Residue Changes in a Minibinder against a Tetratricopeptide Repeat Protein

The surface that the binder covers is mostly helical, with greasy and aromatic side chains lying among polar and acidic ones. It belongs to a tetratricopeptide repeat protein from Acaryochloris, a member of a family whose paired helices commonly serve as docking surfaces for other proteins. Every structure and every verdict on binding below comes from a computational model judging predicted interfaces; none has been measured.

Target sequence: MFSSRPTQWILSTTFLVSSLALVGCQSIQARPNSDSSQTNPAAILQPGKNQSQDYLMTGIQKAFTEDYVGAIEAYDLAIQLTTSNSEVYYNRGVAYFSIGQTDNAIKDFNRAIELTPTMAEAYGNRGTIRLLMNDRQGALSDFQTAAQLFDAQEDHTSANMMRGLIEQNKTQPL
Starting binder sequence: MKKKKYELYFWNPKEAVDFVKEQIREELEELGVDDDEDVEIVEEEDEGLRPGQALIKVIYEVEEEE

A model of the two together, with the target as the first chain:
């Protein structure tokens, strides 16, 4: 009946995200709903990066419609145009995890971290996945790094969550 | 018989929340935490979240013998 997991709320968040896409795409005026290559001044300055950003947005939109295979294909195209956008790898890592491809998710979080070593969320996510895969020492190392990065970014709430995970898992993790 | 609580966290774009929740539940089930009453998965508020992101908090319980 629901053999694929079509998340109906993805459609509703897709329609609500037009202003979030502006914020999530930094301060660059990403187009919410059109051929956007001609109207974004920052996009004009970096033509190859502009096209890669369009594929990133396509992938996000396909994830909104529960087409994670299509989302991953769009992220793949973004990567073929530029390999330096850590946000593309981060989003593809989440998509891979969402469809149960945990090894590929870790590889993509690794790449996001390599490109942006201060992306605290990528360490936190990799640590959680490592814990679920019974790699306790790798998870603890990631939580430690995430805590330091969250503190440096003044997200002390997330830093405290990471420290709590470190304490929880010092002796007897799941 | 005693239940002990554990936590996990995951950051994701808001559009992925339901799928991430489902995948985490499947991972916990493979680890033997398969009673729905023993798993709570919620979206957590955090003022430090980047725009467009969500934070998933997972609380799960494991029975331990004394």
């Amino acid at each position: 009946m629901f053999s694929s997991r079509p998340t109906q709320w993805i459609l509703s968040t897709t329609f609500l995200v037009s202003s979030l896409a502006l914020v999530g795409c930094q301060s660059i005026q990403a187009r919410p709903n059109s051929d956007s290559s001609q109207t974004n001044p920052a996009a004009i300055l970096q033509p190859g990066k502009n096209q890669s950003q369009d594929y990133l947005m396509t992938g996000i939109q396909k994830a909104f419609t529960e087409d994670y295979v299509g989302a991953i294909e769009a992220y793949d195209l973004a990567i073929q145009l530029t390999t330096s956008n850590s946000e593309v790898y981060y989003n593809r890592g989440v998509a891979y995890f969402s469809i149960g491809q945990t090894d590929n998710a870790i590889k993509d979080f690794n790449r996001a971290i390599e490109l942006t070593p201060t992306m605290a969320e990528a360490y936190g996510n990799r640590g959680t996945i490592r814990l679920l895969m019974n790699d306790r020492q790798g998870a603890l190392s990631d939580f430690q790094t995430a805590a330091q990065l969250f503190d440096a970014q003044e997200d002390h709430t997330s830093a405290n969550m990471m420290r709590g995970l470190i304490e929880q898992n010092k002796t007897q993790p799941l | 018989m005693k239940k002990k609580k554990y936590e996990l966290y995951f950051w994701n774009p808001k559009e992925a929340v339901d799928f991430v929740k489902e995948q985490i539940r499947e991972e916990l089930e493979e680890l033997g935490v398969d009673d729905d009453e023993d798993v709570e998965i919620v979206e957590e508020e955090d003022e430090g979240l980047r725009p467009g992101q969500a934070l998933i908090k997972v609380i799960y319980e494991v029975e331990e013998e004394e």

In the starting model, the binder's first strand and the loop after it (Tyr6 to Trp11) lie along the target's Phe97, Asn125, Thr128, Leu132 and Met162. Helix 1 runs past the target's Phe64, Tyr68 and Phe97, and a later loop approaches Asp155 and Ser158. Each round alters the current lead, which is replaced only when a variant is predicted to bind better.

Round 1. The Gln23→Asn substitution, on helix 1 of the binder, is predicted to reduce affinity for the target, so the starting design remains the current lead. Gln23 lies against the target's Phe97, Ser98 and Gly100. Asn23 keeps the first two and adds a side-chain hydrogen bond to the backbone of Phe97, but loses Gly100. The shorter side chain probably covers this patch less well, and the new bond does not make up for it.

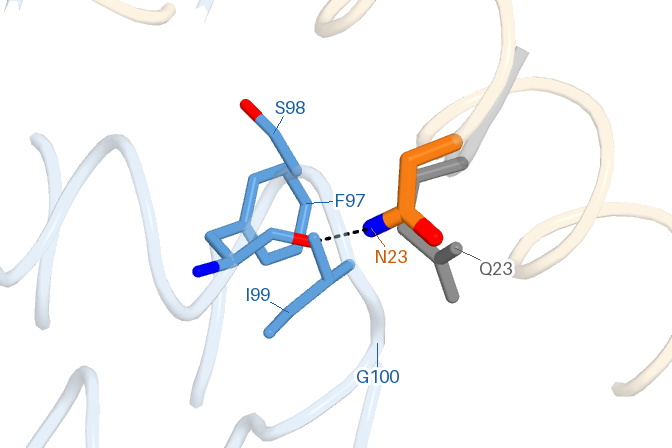
Close-up of Gln23→Asn, with the old side chain gray, the new one orange and the target's Phe97, Ser98, Ile99 and Gly100 blue. Dashes in these pictures mark polar contacts in a single prediction; only those that persist from model to model count as bonds in the text.

Round 2. As long as Gln53→His is included, in a binder loop, the design is predicted to underperform the current lead by a large margin, and the swap is dropped. Gln53 hydrogen-bonds to the target's Tyr90, whereas His53 only grazes it. Binder residues Glu27 and Asp46 also lose their contacts with the target's Phe97 and Thr157. Losing a polar partner may contribute, but these contacts do not fully explain so large a drop.

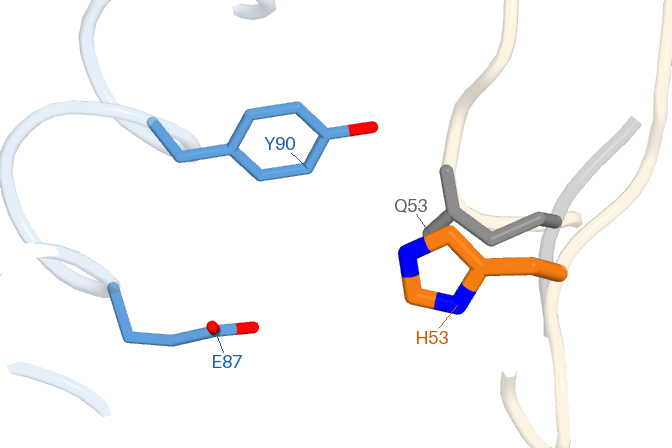
Close-up of Gln53→His, with the target's Glu87 and Tyr90.

Round 3. For the Trp11→Asn/Phe19→Met/Leu49→His variant, we'd expect binding to be far weaker than the current lead's, which stays unchanged. Trp11, in the loop after strand 1, sits among the target's Glu121, Gly124, Asn125, Phe150 and Met162, while its backbone bonds to Tyr90 and Asn125. Phe19 touches the target's Glu66 and Tyr68, and Leu49 is only marginally near Asp155. The model settles on no reliable arrangement for the variant, so new contacts cannot be read. Asparagine lacks tryptophan's broad aromatic surface, a likely handicap, though the three swaps are not separated.

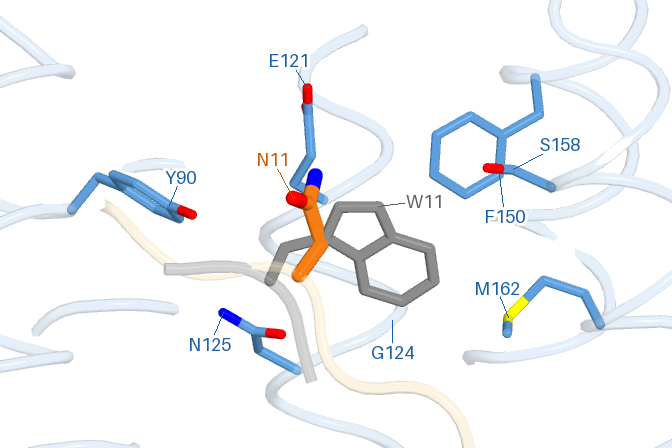
Close-up of Trp11→Asn, the variant laid onto the earlier design's pose, with the target's Tyr90, Glu121, Gly124, Asn125, Phe150, Ser158 and Met162.

Round 4. So, the Glu15→Asp variant, changed on helix 1, versus the current lead: the variant is predicted to bind far more weakly, and Glu15 stays. Both side chains rest against the target's Phe64, and both are acidic. The binder nevertheless settles differently, with Phe10 leaving the target's Phe109 and Asn12 leaving Val94. Aspartate's shorter reach may favor the shift, but the contacts do not show why the penalty is so large.

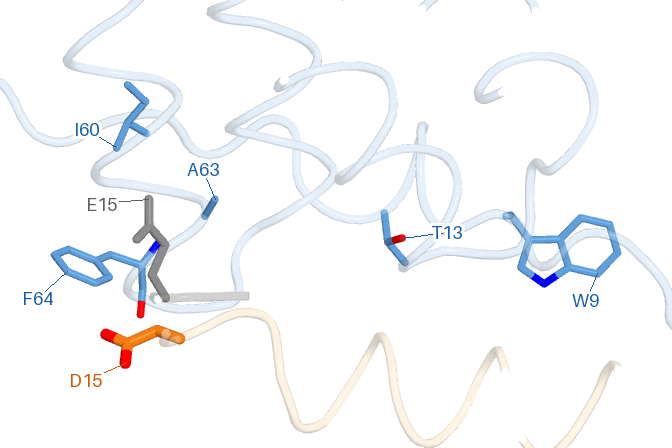
Close-up of Glu15→Asp, with the target's Trp9, Thr13, Ile60, Ala63 and Phe64.

Round 5. Binding by the Tyr6→Phe/Val20→Tyr/Glu27→Pro variant is predicted to trail that of the current lead by a wide margin, and none of the swaps is kept. Tyr6, on strand 1, lies against the target's Gln168. On helix 1, Val20 has marginal contact with Val94, Phe97 and Ser98, and Glu27 rests on Phe97 and Leu132. No dependable placement emerges for the replacements. Proline tends to disrupt helices, so Glu27→Pro is a plausible contributor, but the blame cannot be assigned.

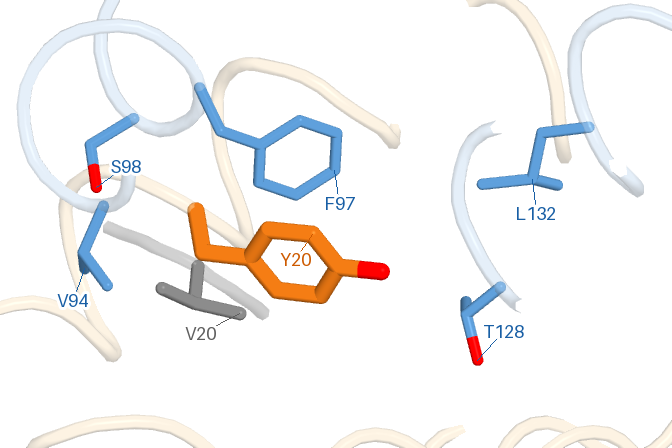
Close-up of Val20→Tyr, the variant laid onto the earlier design's pose, with the target's Val94, Phe97, Ser98, Thr128 and Leu132.

Round 6. Scoring of Val17→Ala/Asp18→Glu/Arg50→Lys against the target places it about level with the current lead in predicted affinity, and the lead is unchanged. Residues 17 and 18, on helix 1, have no lasting contact with the target before or after. In the loop, Arg50 forms salt bridges with the target's Glu87 and Glu121, which Lys50 does not keep, and Gln53 loses its bond to Tyr90. These losses appear to cost little here, unless another swap offsets them.

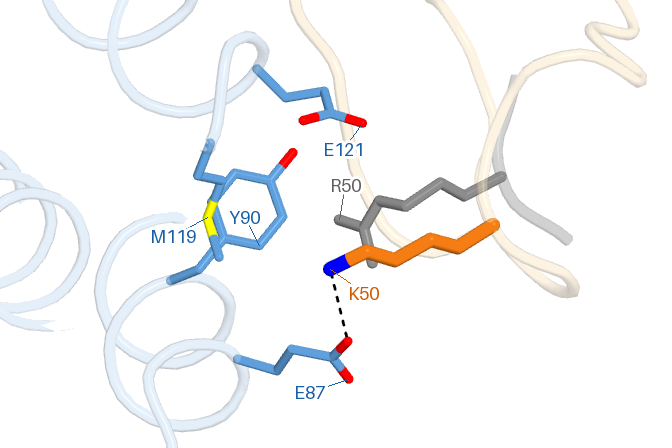
Close-up of Arg50→Lys, with the target's Glu87, Tyr90, Met119 and Glu121.

Round 7. The Leu8→Pro/Glu22→Leu/Glu44→Asp substitution is predicted to reduce affinity for the target greatly, so the current lead stands. Leu8, on strand 1, nestles against the target's Thr128, Leu131 and Leu132. Glu22, on helix 1, comes only loosely near Arg5, and Glu44, in a loop, touches Met161. The variant's interface is too uncertain to read. Proline fits poorly within a strand, which makes Leu8→Pro a reasonable suspect, though not an isolated one.

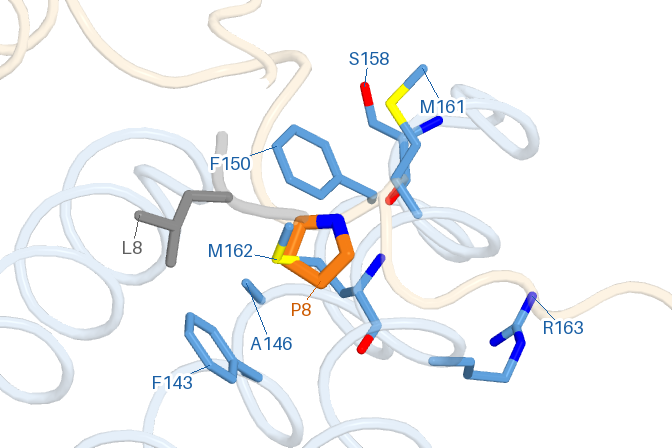
Close-up of Leu8→Pro, the variant laid onto the earlier design's pose, with the target's Phe143, Ala146, Phe150, Ser158, Met161, Met162 and Arg163.

Round 8. As long as Asp46→Asn/Gly48→Lys is included, in one binder loop, the design is predicted to outbind the current lead, and both swaps are carried forward. Asp46 bonds to the target's Ser158 and touches Thr157, but its negative charge sits near that of Asp155. Asn46 hydrogen-bonds to both Asp155 and Ser158. Gly48 has little contact, whereas Lys48 lies against Glu154 and Asp155. Removing a negative charge and adding a positive one plausibly suits this acidic patch; the two effects are not separated.

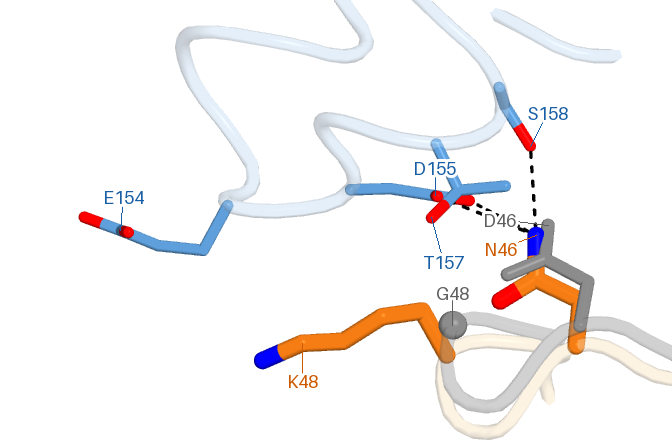
Close-up of Asp46→Asn and Gly48→Lys, with the target's Glu154, Asp155, Thr157 and Ser158.

Round 9. For the Phe19→Ala variant, changed on helix 1, we'd expect binding to be stronger than the current lead's, and Ala19 joins the lead. Phe19 rests on the target's Ile10 and Tyr68; Ala19 keeps only Tyr68. The side chain is smaller and has less contact, so the contacts do not explain the predicted gain.

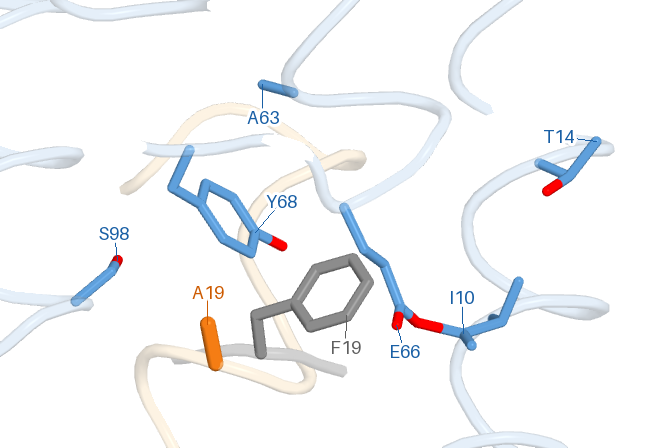
Close-up of Phe19→Ala, with the target's Ile10, Thr14, Ala63, Glu66, Tyr68 and Ser98.

Round 10. So, the Asp35→Asn variant, changed in the loop after helix 1, versus the current lead: they are predicted to bind about the same, and Asp35 stays for now. Neither side chain has a lasting contact with the target, which fits the absence of a clear effect from removing the charge.

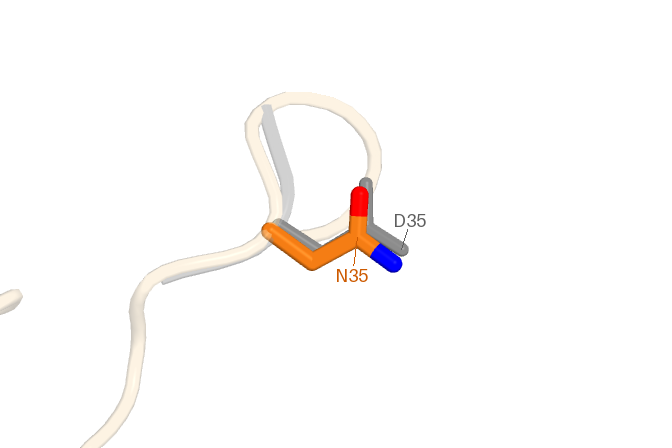
Close-up of Asp35→Asn, where no target residue is close enough to be drawn.

Round 11. Binding by the Lys4→Glu/Gln23→Asn/Glu27→Leu variant is predicted to trail far behind that of the current lead, which is kept. Residue 4, on strand 1, has no lasting target contact in either form. Gln23 touches the target's Phe97, Ser98 and Gly100 and bonds to the backbone of Gly100; Asn23 touches and bonds to Phe97 alone. Leu27 keeps Glu27's contacts with Phe97 and Leu132. The binder also shifts, and Asn12 and Gln53 lose Val94 and Tyr90. The smaller reach of Asn23 may contribute, as in round 1, but the swaps are not separated.

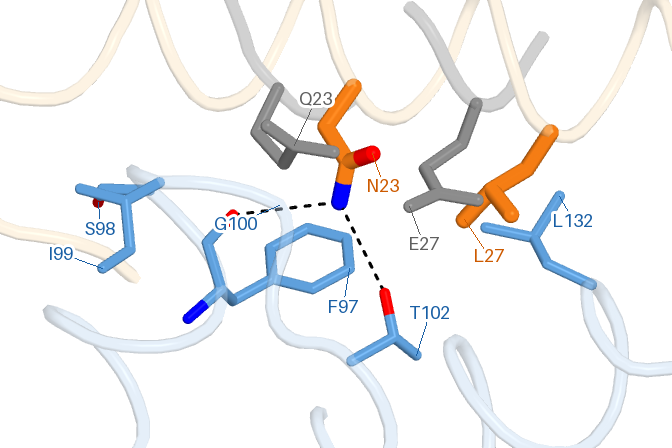
Close-up of Gln23→Asn and Glu27→Leu, with the target's Phe97, Ser98, Ile99, Gly100, Thr102 and Leu132.

Round 12. Scoring of Glu29→Asp against the target places it about level with the current lead in predicted affinity, and Glu29 is retained. This helix 1 residue has only a fleeting contact with the target's Met1, which Asp29 lacks. The acidic charge is unchanged, and so slight a contact probably matters little.

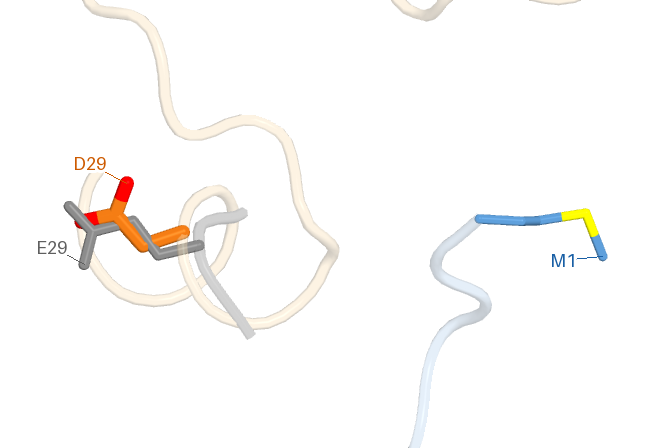
Close-up of Glu29→Asp, with the target's Met1.

Round 13. The Phe10→Ile/Glu27→Leu/Glu29→Lys substitution is predicted to reduce affinity for the target, and the current lead stays. Phe10, on strand 1, lies against the target's Val94, Phe97, Phe109, Asn125, Thr128 and Ile129; Ile10 retains only Asn125. On helix 1, Leu27 still meets Phe97 and Leu132, and Lys29 finds no lasting partner. The lost aromatic surface at position 10 is the likeliest reason, although the swaps came together.

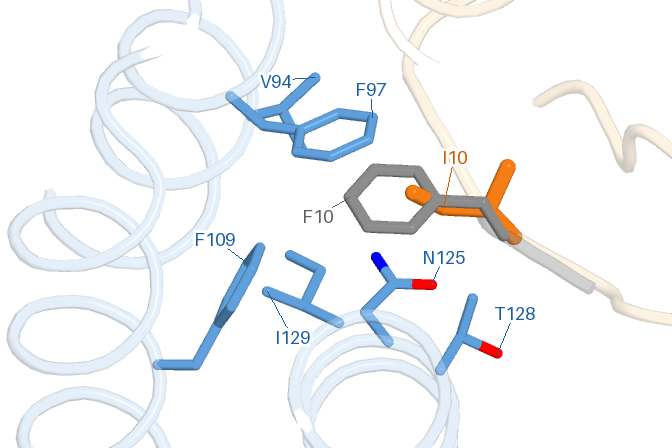
Close-up of Phe10→Ile, with the target's Val94, Phe97, Phe109, Asn125, Thr128 and Ile129.

Round 14. As long as Asn12→Pro/Asp18→Lys/Asp35→Asn is included, the design is predicted to outbind the current lead, and all three swaps are carried forward. In the loop before helix 1, Asn12 touches the target's Val94, while Pro12 hardly does. On the helix, Asp18 sits near the like-charged Glu66; Lys18 forms a salt bridge with it. Asn35 remains without a lasting contact. Gln53 gains a hydrogen bond to Glu121, while Phe10, Gln23 and Glu44 each lose a contact. The charge reversal at position 18 is a plausible source of the gain, but Pro12 could share in it; Asp35→Asn alone made little difference in round 10.

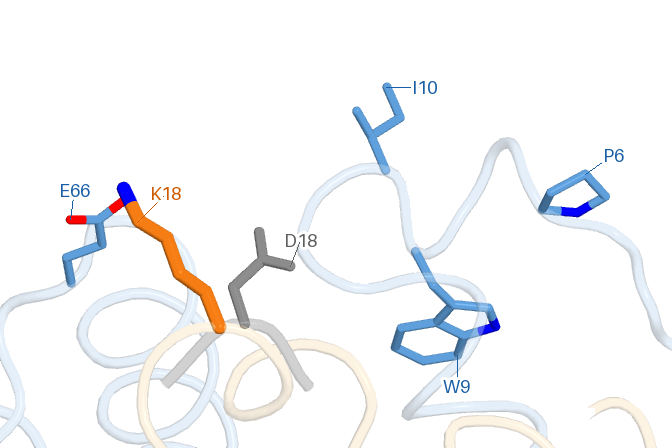
Close-up of Asp18→Lys, with the target's Pro6, Trp9, Ile10 and Glu66.

Round 15. For the Leu8→Tyr/Gln23→Tyr variant, we'd expect binding to be weaker than the current lead's, which is unchanged. Leu8 meets the target's Thr128, Leu131 and Leu132; Tyr8 loses Leu131. On helix 1, Tyr23 keeps Phe97 and Ser98 and adds Gly100. Phe10, Arg50 and Gln53 gain contacts, but Tyr6, Tyr9 and Glu27 lose theirs with Gln168, Met162 and Phe97. The bulkier side chains may disturb their neighbors, though which swap matters more is unclear.

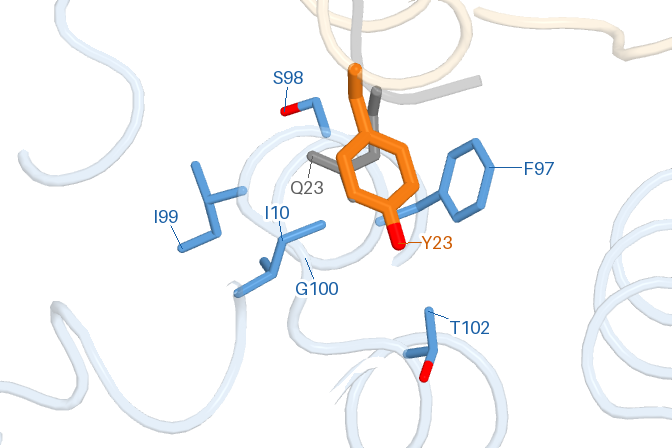
Close-up of Gln23→Tyr, with the target's Ile10, Phe97, Ser98, Ile99, Gly100 and Thr102.

Round 16. So, the Glu7→Arg variant, changed on strand 1, versus the current lead: they are predicted to bind about the same, and Glu7 stays. In both, the binder's backbone at position 7 hydrogen-bonds to the target's Gln168. That contact does not depend directly on the side chain, which may be why reversing its charge matters little. Gln53 also gains a bond to Tyr90, without a clear benefit.

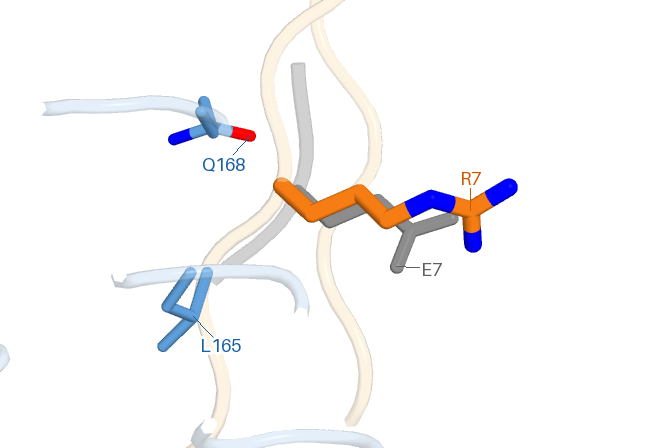
Close-up of Glu7→Arg, with the target's Leu165 and Gln168.

Round 17. Binding by the Gln23→Gly/Ile24→Val variant, changed on helix 1, is predicted to trail that of the current lead, which is kept. Gln23 rests on the target's Phe97 and Ser98, where Gly23 leaves only marginal contact; Val24 still meets Phe97. Glu15 and Val20 lose Ala63 and Phe97, while Phe10, Trp11 and Ala19 gain contacts. Glycine's missing side chain probably leaves the patch less well covered, but Ile24→Val may also contribute.

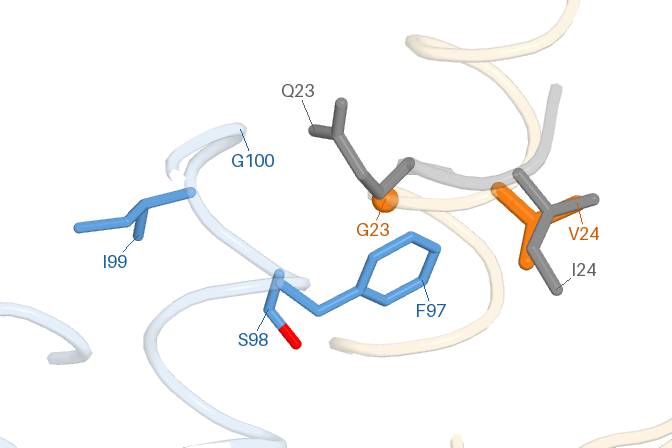
Close-up of Gln23→Gly and Ile24→Val, with the target's Phe97, Ser98, Ile99 and Gly100.

The best design overall is the lead from round 14, which is predicted to bind far better than the start. It carries Asn12→Pro, Asp18→Lys, Phe19→Ala, Asp35→Asn, Asp46→Asn and Gly48→Lys.

Final binder sequence: MKKKKYELYFWPPKEAVKAVKEQIREELEELGVDNDEDVEIVEEENEKLRPGQALIKVIYEVEEEE

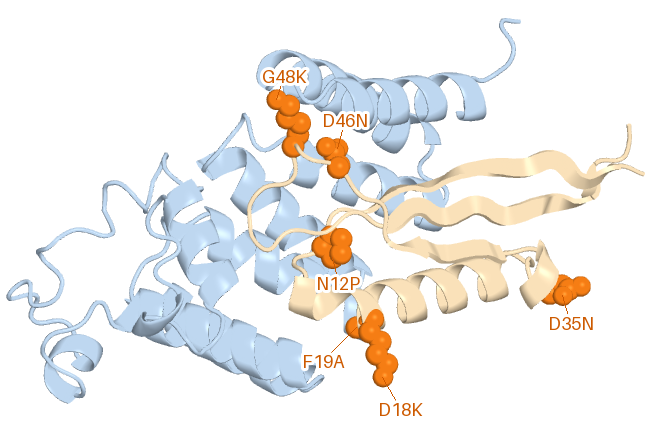
The whole final complex, with the target pale blue, the binder pale orange and the side chains that differ from the start shown as orange spheres.

What this target wants, as far as the predictions go, is a greasy, partly aromatic strand and loop. Leu8, Phe10 and Trp11 carry much of that contact, and every variant that replaced one of them fell behind, though always alongside other swaps. The predictions favor leucine at 8 and large aromatics at 10 and 11, and advise against proline within the strand.

On helix 1, they favor glutamine at 23: asparagine fell behind on its own, and tyrosine and glycine did so in combinations. Glu15 is best left alone, since even aspartate was costly. Alanine suits position 19, for reasons the contacts do not reveal. Proline at 27 is a poor bet, and leucine there showed no benefit in mixed variants.

Near the target's acidic residues, the predictions favor neutral or positive side chains: Lys18 beside Glu66, and Asn46 with Lys48 beside Glu154 and Asp155. Their separate shares remain unknown. Acidic side chains facing these spots are best avoided. Positive charge is not a universal remedy, however: Arg50's salt bridges could be lost without a clear penalty. Gln53 is worth keeping, as histidine there was very costly. Positions 7, 29 and 35 tolerated the single swaps tried, so they offer room for change but little evident leverage on binding.